# Shaping a minibinder for a Paraglomus protein

How can a small helical protein cover a surface that mixes oily rings with acidic side chains? Rings tend to favor close nonpolar packing, while acids need water or a polar partner. That is the problem posed by this site on 3024_t:CDS:1 from Paraglomus, approached here with a 90-residue minibinder.

Target sequence: MRVGANGKRRINILKTFLVTRAIDTLEKDSEERQEVISRLLYYFDRDKICQPYLFPKTFVDLQQQHWDPIVEWAKERYDVKIELSETDFRYLQLTEAKDKFRAIVNAFDGLKLSAFERATILSNSFLIALGLVEKRLGVEEAVSAASTETNAWIMTWGNVELALDSDQDQLRQQLQSVAYLLVDG

Starting binder: NRYDRDGEDNSPRGRLRRAIDEAFSLLRFKARILGLVYQRMQELADAYAASDDDDESAEIAAKYERLRELANRVEDEIAEVIAYIEELMA

Predicted structure:
């Protein structure tokens, strides 16, 4: 499906959806809430920013700039051990870390959890989304971290018929909506 | 860290292991890019099927062919990296 909708109208629909999800589902249905949190911890288990690339140099530089500070922040902020896999042989995070993050996310109110869920899906990263909703990251920082692979491609081969700039603009608008919902509570 | 040389094993075995690790990382990067090219090509194919304007259809087809050429190049590069990895591990 091609995107052709008014960007402002789509943002307003997203904001309404997130508030409705908070009120009608996450605040009222404790079983669905726990299923949502479990799905979010699946993103942590396989979080892309915990799987750094060793090559090429442009990607290594970008992930050092955009991914590593987020991982280090999370380790220090929540006193958790986060496993990094520099090869494709690695998988699950420590049960102790998952238990800590489950407790952290369980403390979110419905609106914050709804925003966190959407940010996790949009960025394809539990930790990027956590940084955004915990105010460690601004929207531009979250977009940059989520787009690190495609930005490395653009720096290496230039812009092509991939429409990658449009994808990042859409991501920015959606993450702005998420962050806006959390301003002033 | 590729650019942090402290504590690196610079023996022949250490250099070989590092070369293998870097080659796998490059393969992963190129495979990711190929996936994005295929995704965009599929979007163009869907648009072509939905188009009933000859000029629009021709423009979509031209973009598709340029992406096909890029995909072919990336596919060839992936094959080269795989062959290199096989040589290193032989």

All structures and effects described here come from computation, not experiment.

At the start, the binder's first helix lays Phe29 against the target's Tyr53, Pro56, Phe59, Ala152, Trp153 and Trp157, while its second helix reaches the target's Glu161. Each mutant is built on the best design so far and compared with it. Its swaps are carried forward only if it comes out ahead.

## Mutant 1

If the binder takes the swaps Asn1 to Thr, Ser25 to Phe, Arg28 to Thr and Arg32 to Thr, binding is predicted to weaken. No reliable pose emerges, so explanations are tentative. Phenylalanine cannot make Ser25's side-chain hydrogen bonds to the target backbone at Leu54 and Phe55, and threonine cannot replace Arg32's salt bridge to the target's Glu149.

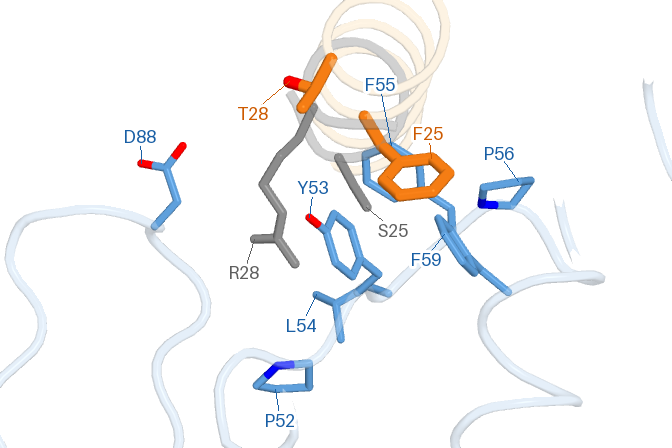
Ser25 to Phe and Arg28 to Thr near the target's Tyr53, Leu54 and Phe55, with old side chains gray, new ones orange and target residues blue. In every panel, a dashed line is a polar contact in that particular model; the text follows the consensus of the predictions, so the two can differ.

## Mutant 2

Assuming the binder acquires Arg2 to Tyr, Glu22 to Asp, Arg40 to Lys and Leu44 to Ala, the complex should be about as stable as before. Tyr2, unlike the arginine, settles against the target and hydrogen-bonds to its Pro52 and Glu86 backbone. Lys40 pairs with the target's Asp167. However, the binder's Ser25 loses its backbone partners, so gains and losses may cancel.

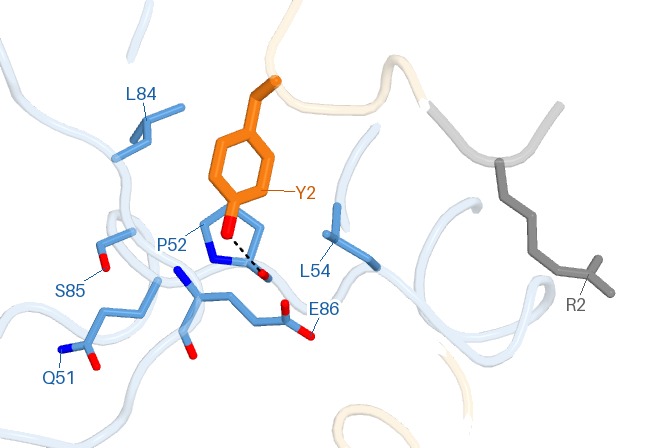
Arg2 to Tyr beside the target's Pro52, Leu54 and Glu86, with the old binder overlaid on the new pose.

## Mutant 3

Here Ser25 to Tyr and Arg32 to Lys lower predicted binding. The binder's placement becomes uncertain. Lysine keeps the charge that attracts the target's Glu149, whereas tyrosine again puts a large ring where a small serine met the target backbone. Crowding is plausible, though neither swap is tested alone.

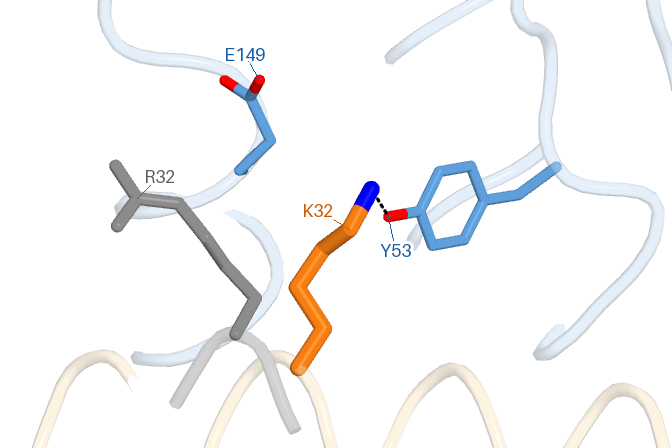
Arg32 to Lys near the target's Tyr53 and Glu149.

## Mutant 4

Against the best design so far, Arg28 to Met, Phe29 to Leu, Leu44 to Tyr and Arg66 to Asn are predicted to make a poorer binder. The model finds no convincing arrangement. Leucine lacks the flat face that Phe29 offers the target's rings, and methionine cannot repeat Arg28's hydrogen bond to the target's Gln51 backbone. Either loss could contribute.

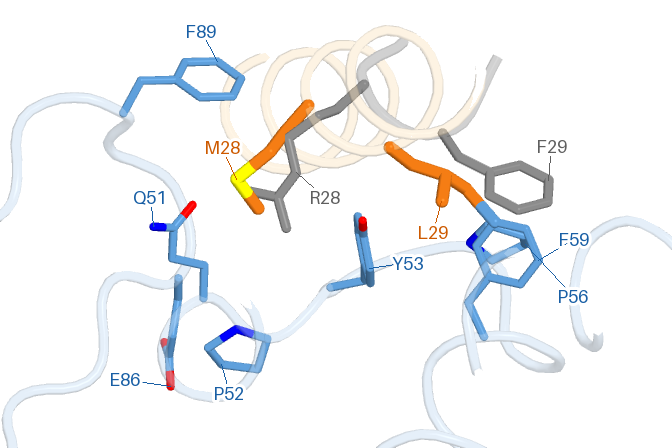
Phe29 to Leu and Arg28 to Met near the target's Gln51, Tyr53 and Phe59.

## Mutant 5

Together, Tyr3 to Ile, Arg28 to Tyr, Phe29 to His and Leu44 to Glu are likely detrimental to binding. Again the pose is unresolved. Histidine keeps a ring at binder position 29 but brings polar nitrogens into a largely nonpolar patch, one possible cost among these swaps.

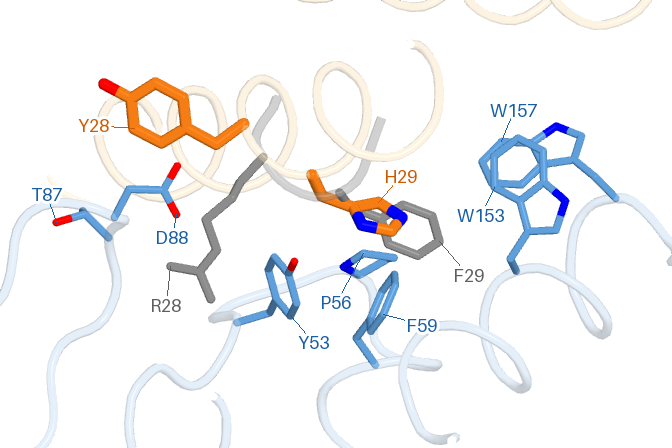
Phe29 to His and Arg28 to Tyr near the target's Tyr53, Phe59 and Trp153.

## Mutant 6

The predicted binding outcome for Arg66 to Val is a wash. The salt bridge to the target's Glu161 disappears, valine finds no lasting partner, and the binder sits differently. That bridge appears dispensable, perhaps because water competes well for such charges.

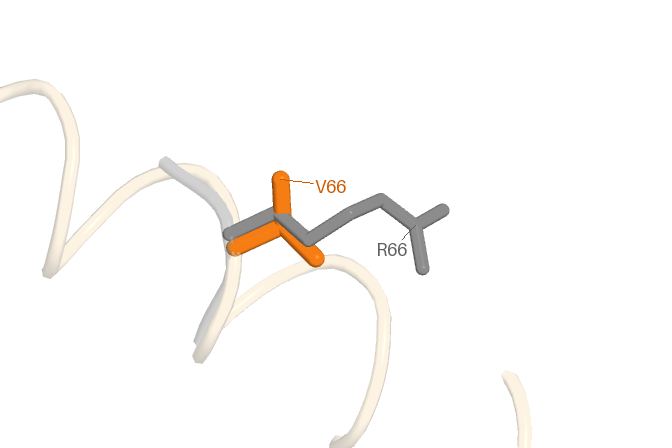
Arg66 to Val, with the old binder overlaid on the new pose and no target residue close enough to draw.

## Mutant 7

If Asn1 to Leu, Leu26 to Trp, Phe29 to Trp and Arg40 to Phe are introduced, binding is expected to weaken. No dependable pose results. The binder's Leu26 already rests on the target's Phe55, and Phe29 has close neighbors, so two tryptophans may be more than this surface can accommodate.

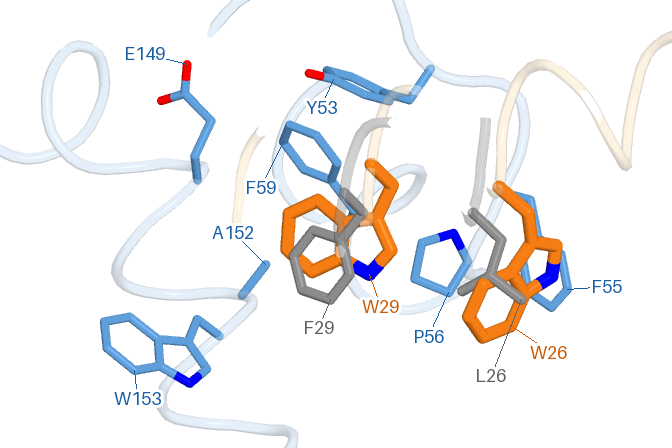
Phe29 to Trp and Leu26 to Trp near the target's Phe55, Pro56 and Trp153.

## Mutant 8

Assuming the binder acquires Tyr3 to Arg, the modelled complex is about as stable as before. This loop position gives up its packing on the target's Val60, while the binder's Arg28 adds a hydrogen bond to the target's Gln51. The tyrosine seems to contribute little at this stage.

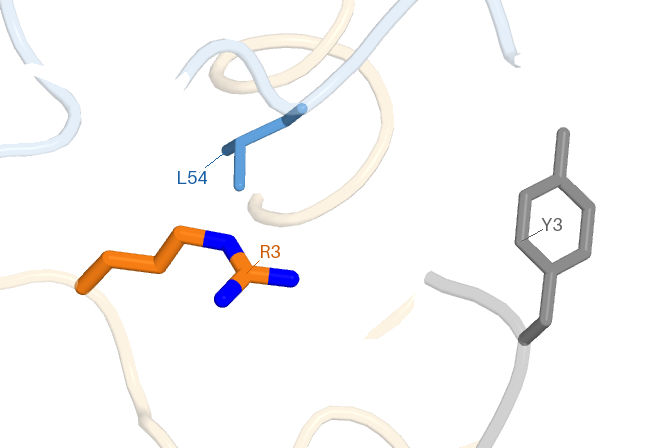
Tyr3 to Arg near the target's Leu54, with the old binder overlaid on the new pose.

## Mutant 9

Here Arg73 to Gln greatly raises predicted binding. Both side chains, on the second helix, only graze the target's Trp157, so their own contacts do not explain the gain. Elsewhere, the binder's Lys30 now packs on Trp157, its Ile33 meets the target's Glu149, and its Arg28 hydrogen-bonds to the target's Pro52 backbone. Removing a long, charged side chain may let the helices seat better. This becomes the best design so far.

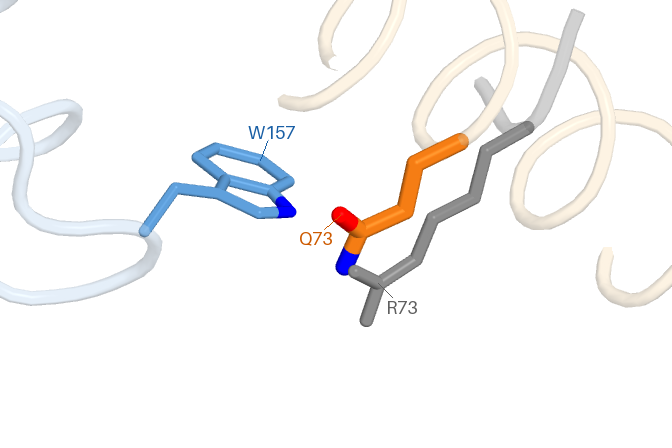
Arg73 to Gln beside the target's Trp157.

## Mutant 10

Against the best design so far, Tyr3 to Arg and Phe29 to Tyr are predicted to make a far poorer binder. The pose shifts, and Tyr29 leaves the phenylalanine's patch for the target's Phe89. An added hydroxyl may be hard to bury in that patch. The other swap was harmless earlier, but Tyr3 now has more to lose, including a hydrogen bond to the target's Gln63, so the blame may be shared.

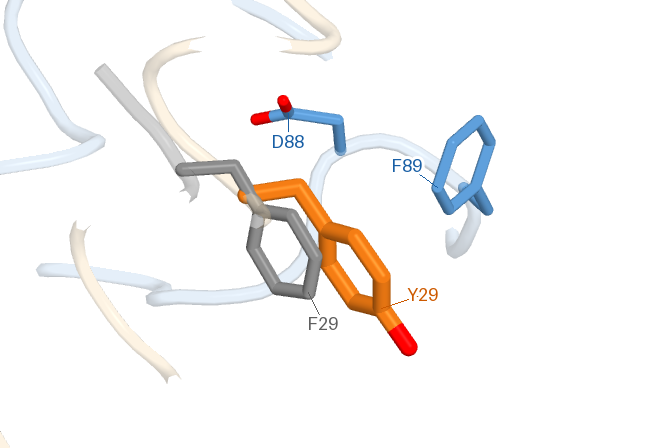
Phe29 to Tyr near the target's Asp88 and Phe89, with the old binder overlaid on the new pose.

## Mutant 11

The pair Glu22 to Asp and Ile33 to Gly is likely beneficial for binding. Asp22 still rests on the target's Phe55. Glycine gives up most of isoleucine's packing on the target's Glu149, Trp153 and Trp157, but the binder's Phe29 now packs on Trp153 and hydrogen-bonds to it through its backbone. Although glycine usually destabilizes helices, here it may make room for the tryptophan. Neither swap is isolated, and both are carried forward.

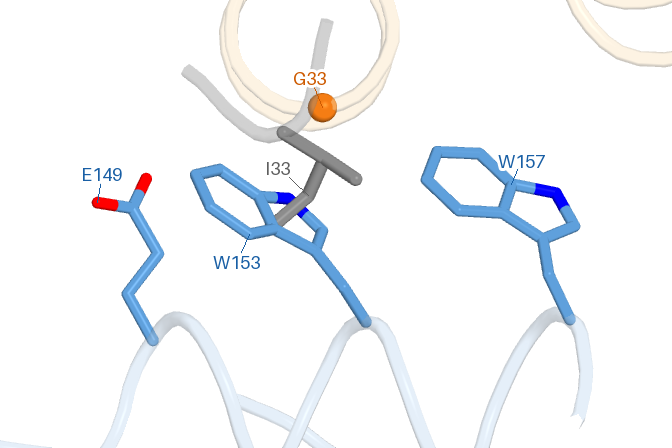
Ile33 to Gly beside the target's Glu149, Trp153 and Trp157.

## Mutant 12

The predicted outcome for Arg2 to Tyr with Lys63 to Arg is no real change in binding. Tyr2 trades a salt bridge to the target's Asp68 for backbone hydrogen bonds and packing along the target's Pro52 and Leu84 loops. Arg63 adds a salt bridge to the target's Glu161. A fuller-looking interface need not rank higher.

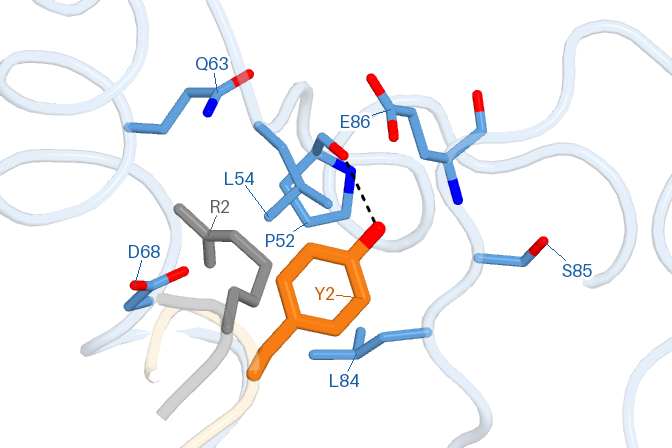
Arg2 to Tyr among the target's Pro52, Asp68, Leu84 and Glu86.

## Mutant 13

If Arg2 to Pro, Tyr3 to Arg, Leu70 to Phe and Glu77 to Leu are introduced, binding is predicted to weaken sharply. Arg3 takes over the salt bridge to the target's Asp68, and Phe70 keeps contact with the target's Trp157. But leucine cannot accept Glu77's hydrogen bond from that tryptophan, and the binder's Leu26, Arg28 and Arg32 all lose contacts. The damage may be spread across the interface.

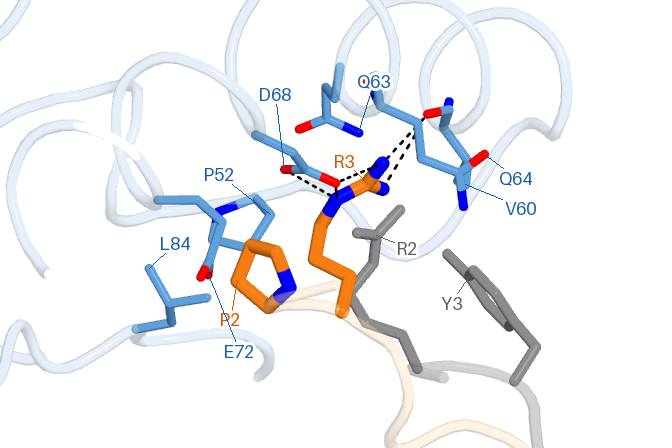
Tyr3 to Arg and Arg2 to Pro near the target's Val60, Asp68 and Leu84, with the old binder overlaid on the new pose.

## Mutant 14

Assuming the binder acquires Arg2 to Tyr, Arg28 to Lys, Asp55 to Glu and Lys63 to Arg, the complex should be more stable. Tyr2 and Arg63 repeat their contacts from mutant 12, which points to the other swaps, alone or in combination with these. Lys28 still lies on the target's Tyr53 but exchanges a hydrogen bond there for a salt bridge to the target's Asp88. It is the likelier contributor, since the binder's Glu55 has no lasting target contact. All four swaps are kept.

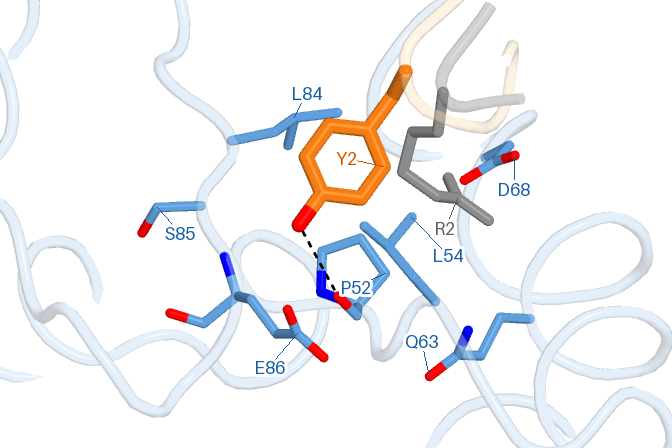
Arg2 to Tyr near the target's Pro52, Leu54, Leu84 and Glu86.

## Mutant 15

Here Leu26 to Ile, Lys28 to Phe, Gly33 to His and Arg40 to Tyr greatly lower predicted binding. No trustworthy pose remains. The swaps remove the charges that paired with the target's Asp88 and Asp167 and put bulk back beside its Trp153, any of which could matter.

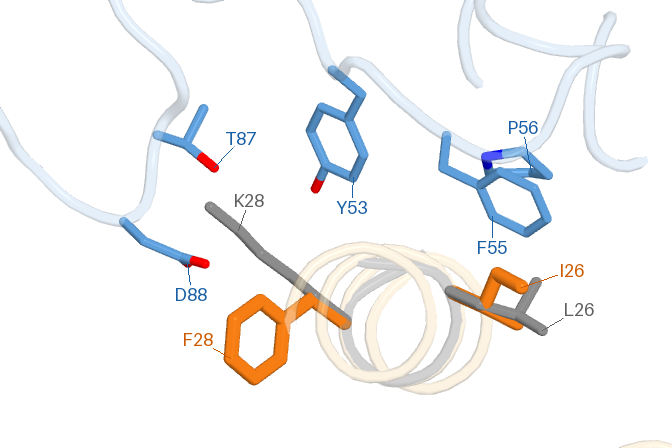
Lys28 to Phe and Leu26 to Ile near the target's Tyr53, Phe55 and Asp88, with the mutant overlaid on the earlier pose.

## Mutant 16

Against the best design so far, Arg13 to Glu is predicted to leave binding essentially unchanged. Neither side chain engages the target, which probably explains why this first-helix position tolerates a reversed charge.

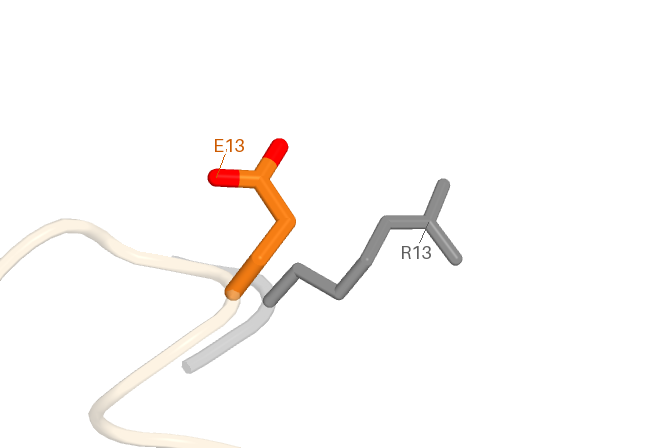
Arg13 to Glu, with no target residue close enough to draw.

## Mutant 17

Arg63 to Val is likely neutral for binding. Valine loses the salt bridge to the target's Glu161 but still packs against it, and the binder's Val37 now reaches the target's Leu162. As in mutant 6, an individual bridge to this glutamate seems optional.

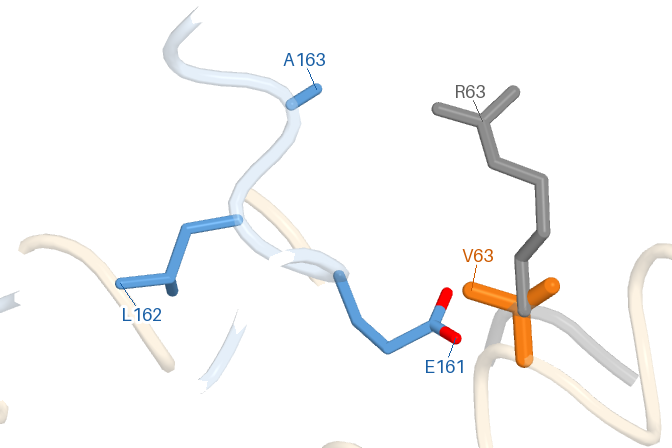
Arg63 to Val near the target's Glu161 and Leu162.

## What this target wants

The best design overall is mutant 14, with a confidently modelled interface and predicted binding far better than at the start. It carries Arg2 to Tyr, Glu22 to Asp, Arg28 to Lys, Ile33 to Gly, Asp55 to Glu, Lys63 to Arg and Arg73 to Gln.

Final binder: NYYDRDGEDNSPRGRLRRAIDDAFSLLKFKARGLGLVYQRMQELADAYAASDDDEESAEIAARYERLRELANQVEDEIAEVIAYIEELMA

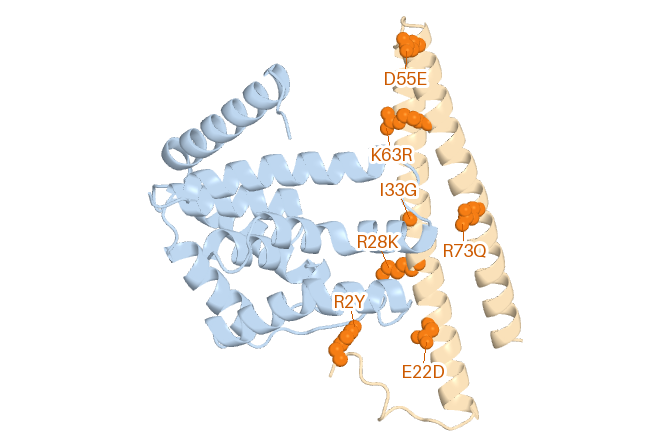
The final complex, with the target pale blue, the binder pale orange and side chains that differ from the start as orange spheres.

The predictions favor phenylalanine at binder position 29, packed among the target's Tyr53, Pro56, Phe59 and Trp153. Around it they favor small residues at 25 and 33, and leucine at 26 against the target's Phe55. Near the target's Trp157, they favor keeping the binder's Leu70 and Glu77, and glutamine over arginine at 73, the only improvement traced to a single swap.

The preferred design also answers the target's Asp88, Glu149 and Asp167 with its own Lys28, Arg32 and Arg40. Its tyrosines at 2 and 3 add packing without a clear benefit of their own, and the charge at 13, 63 or 66 appears negotiable.

The predictions discourage replacing Phe29, placing rings at binder positions 25, 26 or 33, and removing the positive charge at 28. Those changes always came with others, so they are warnings rather than isolated causes.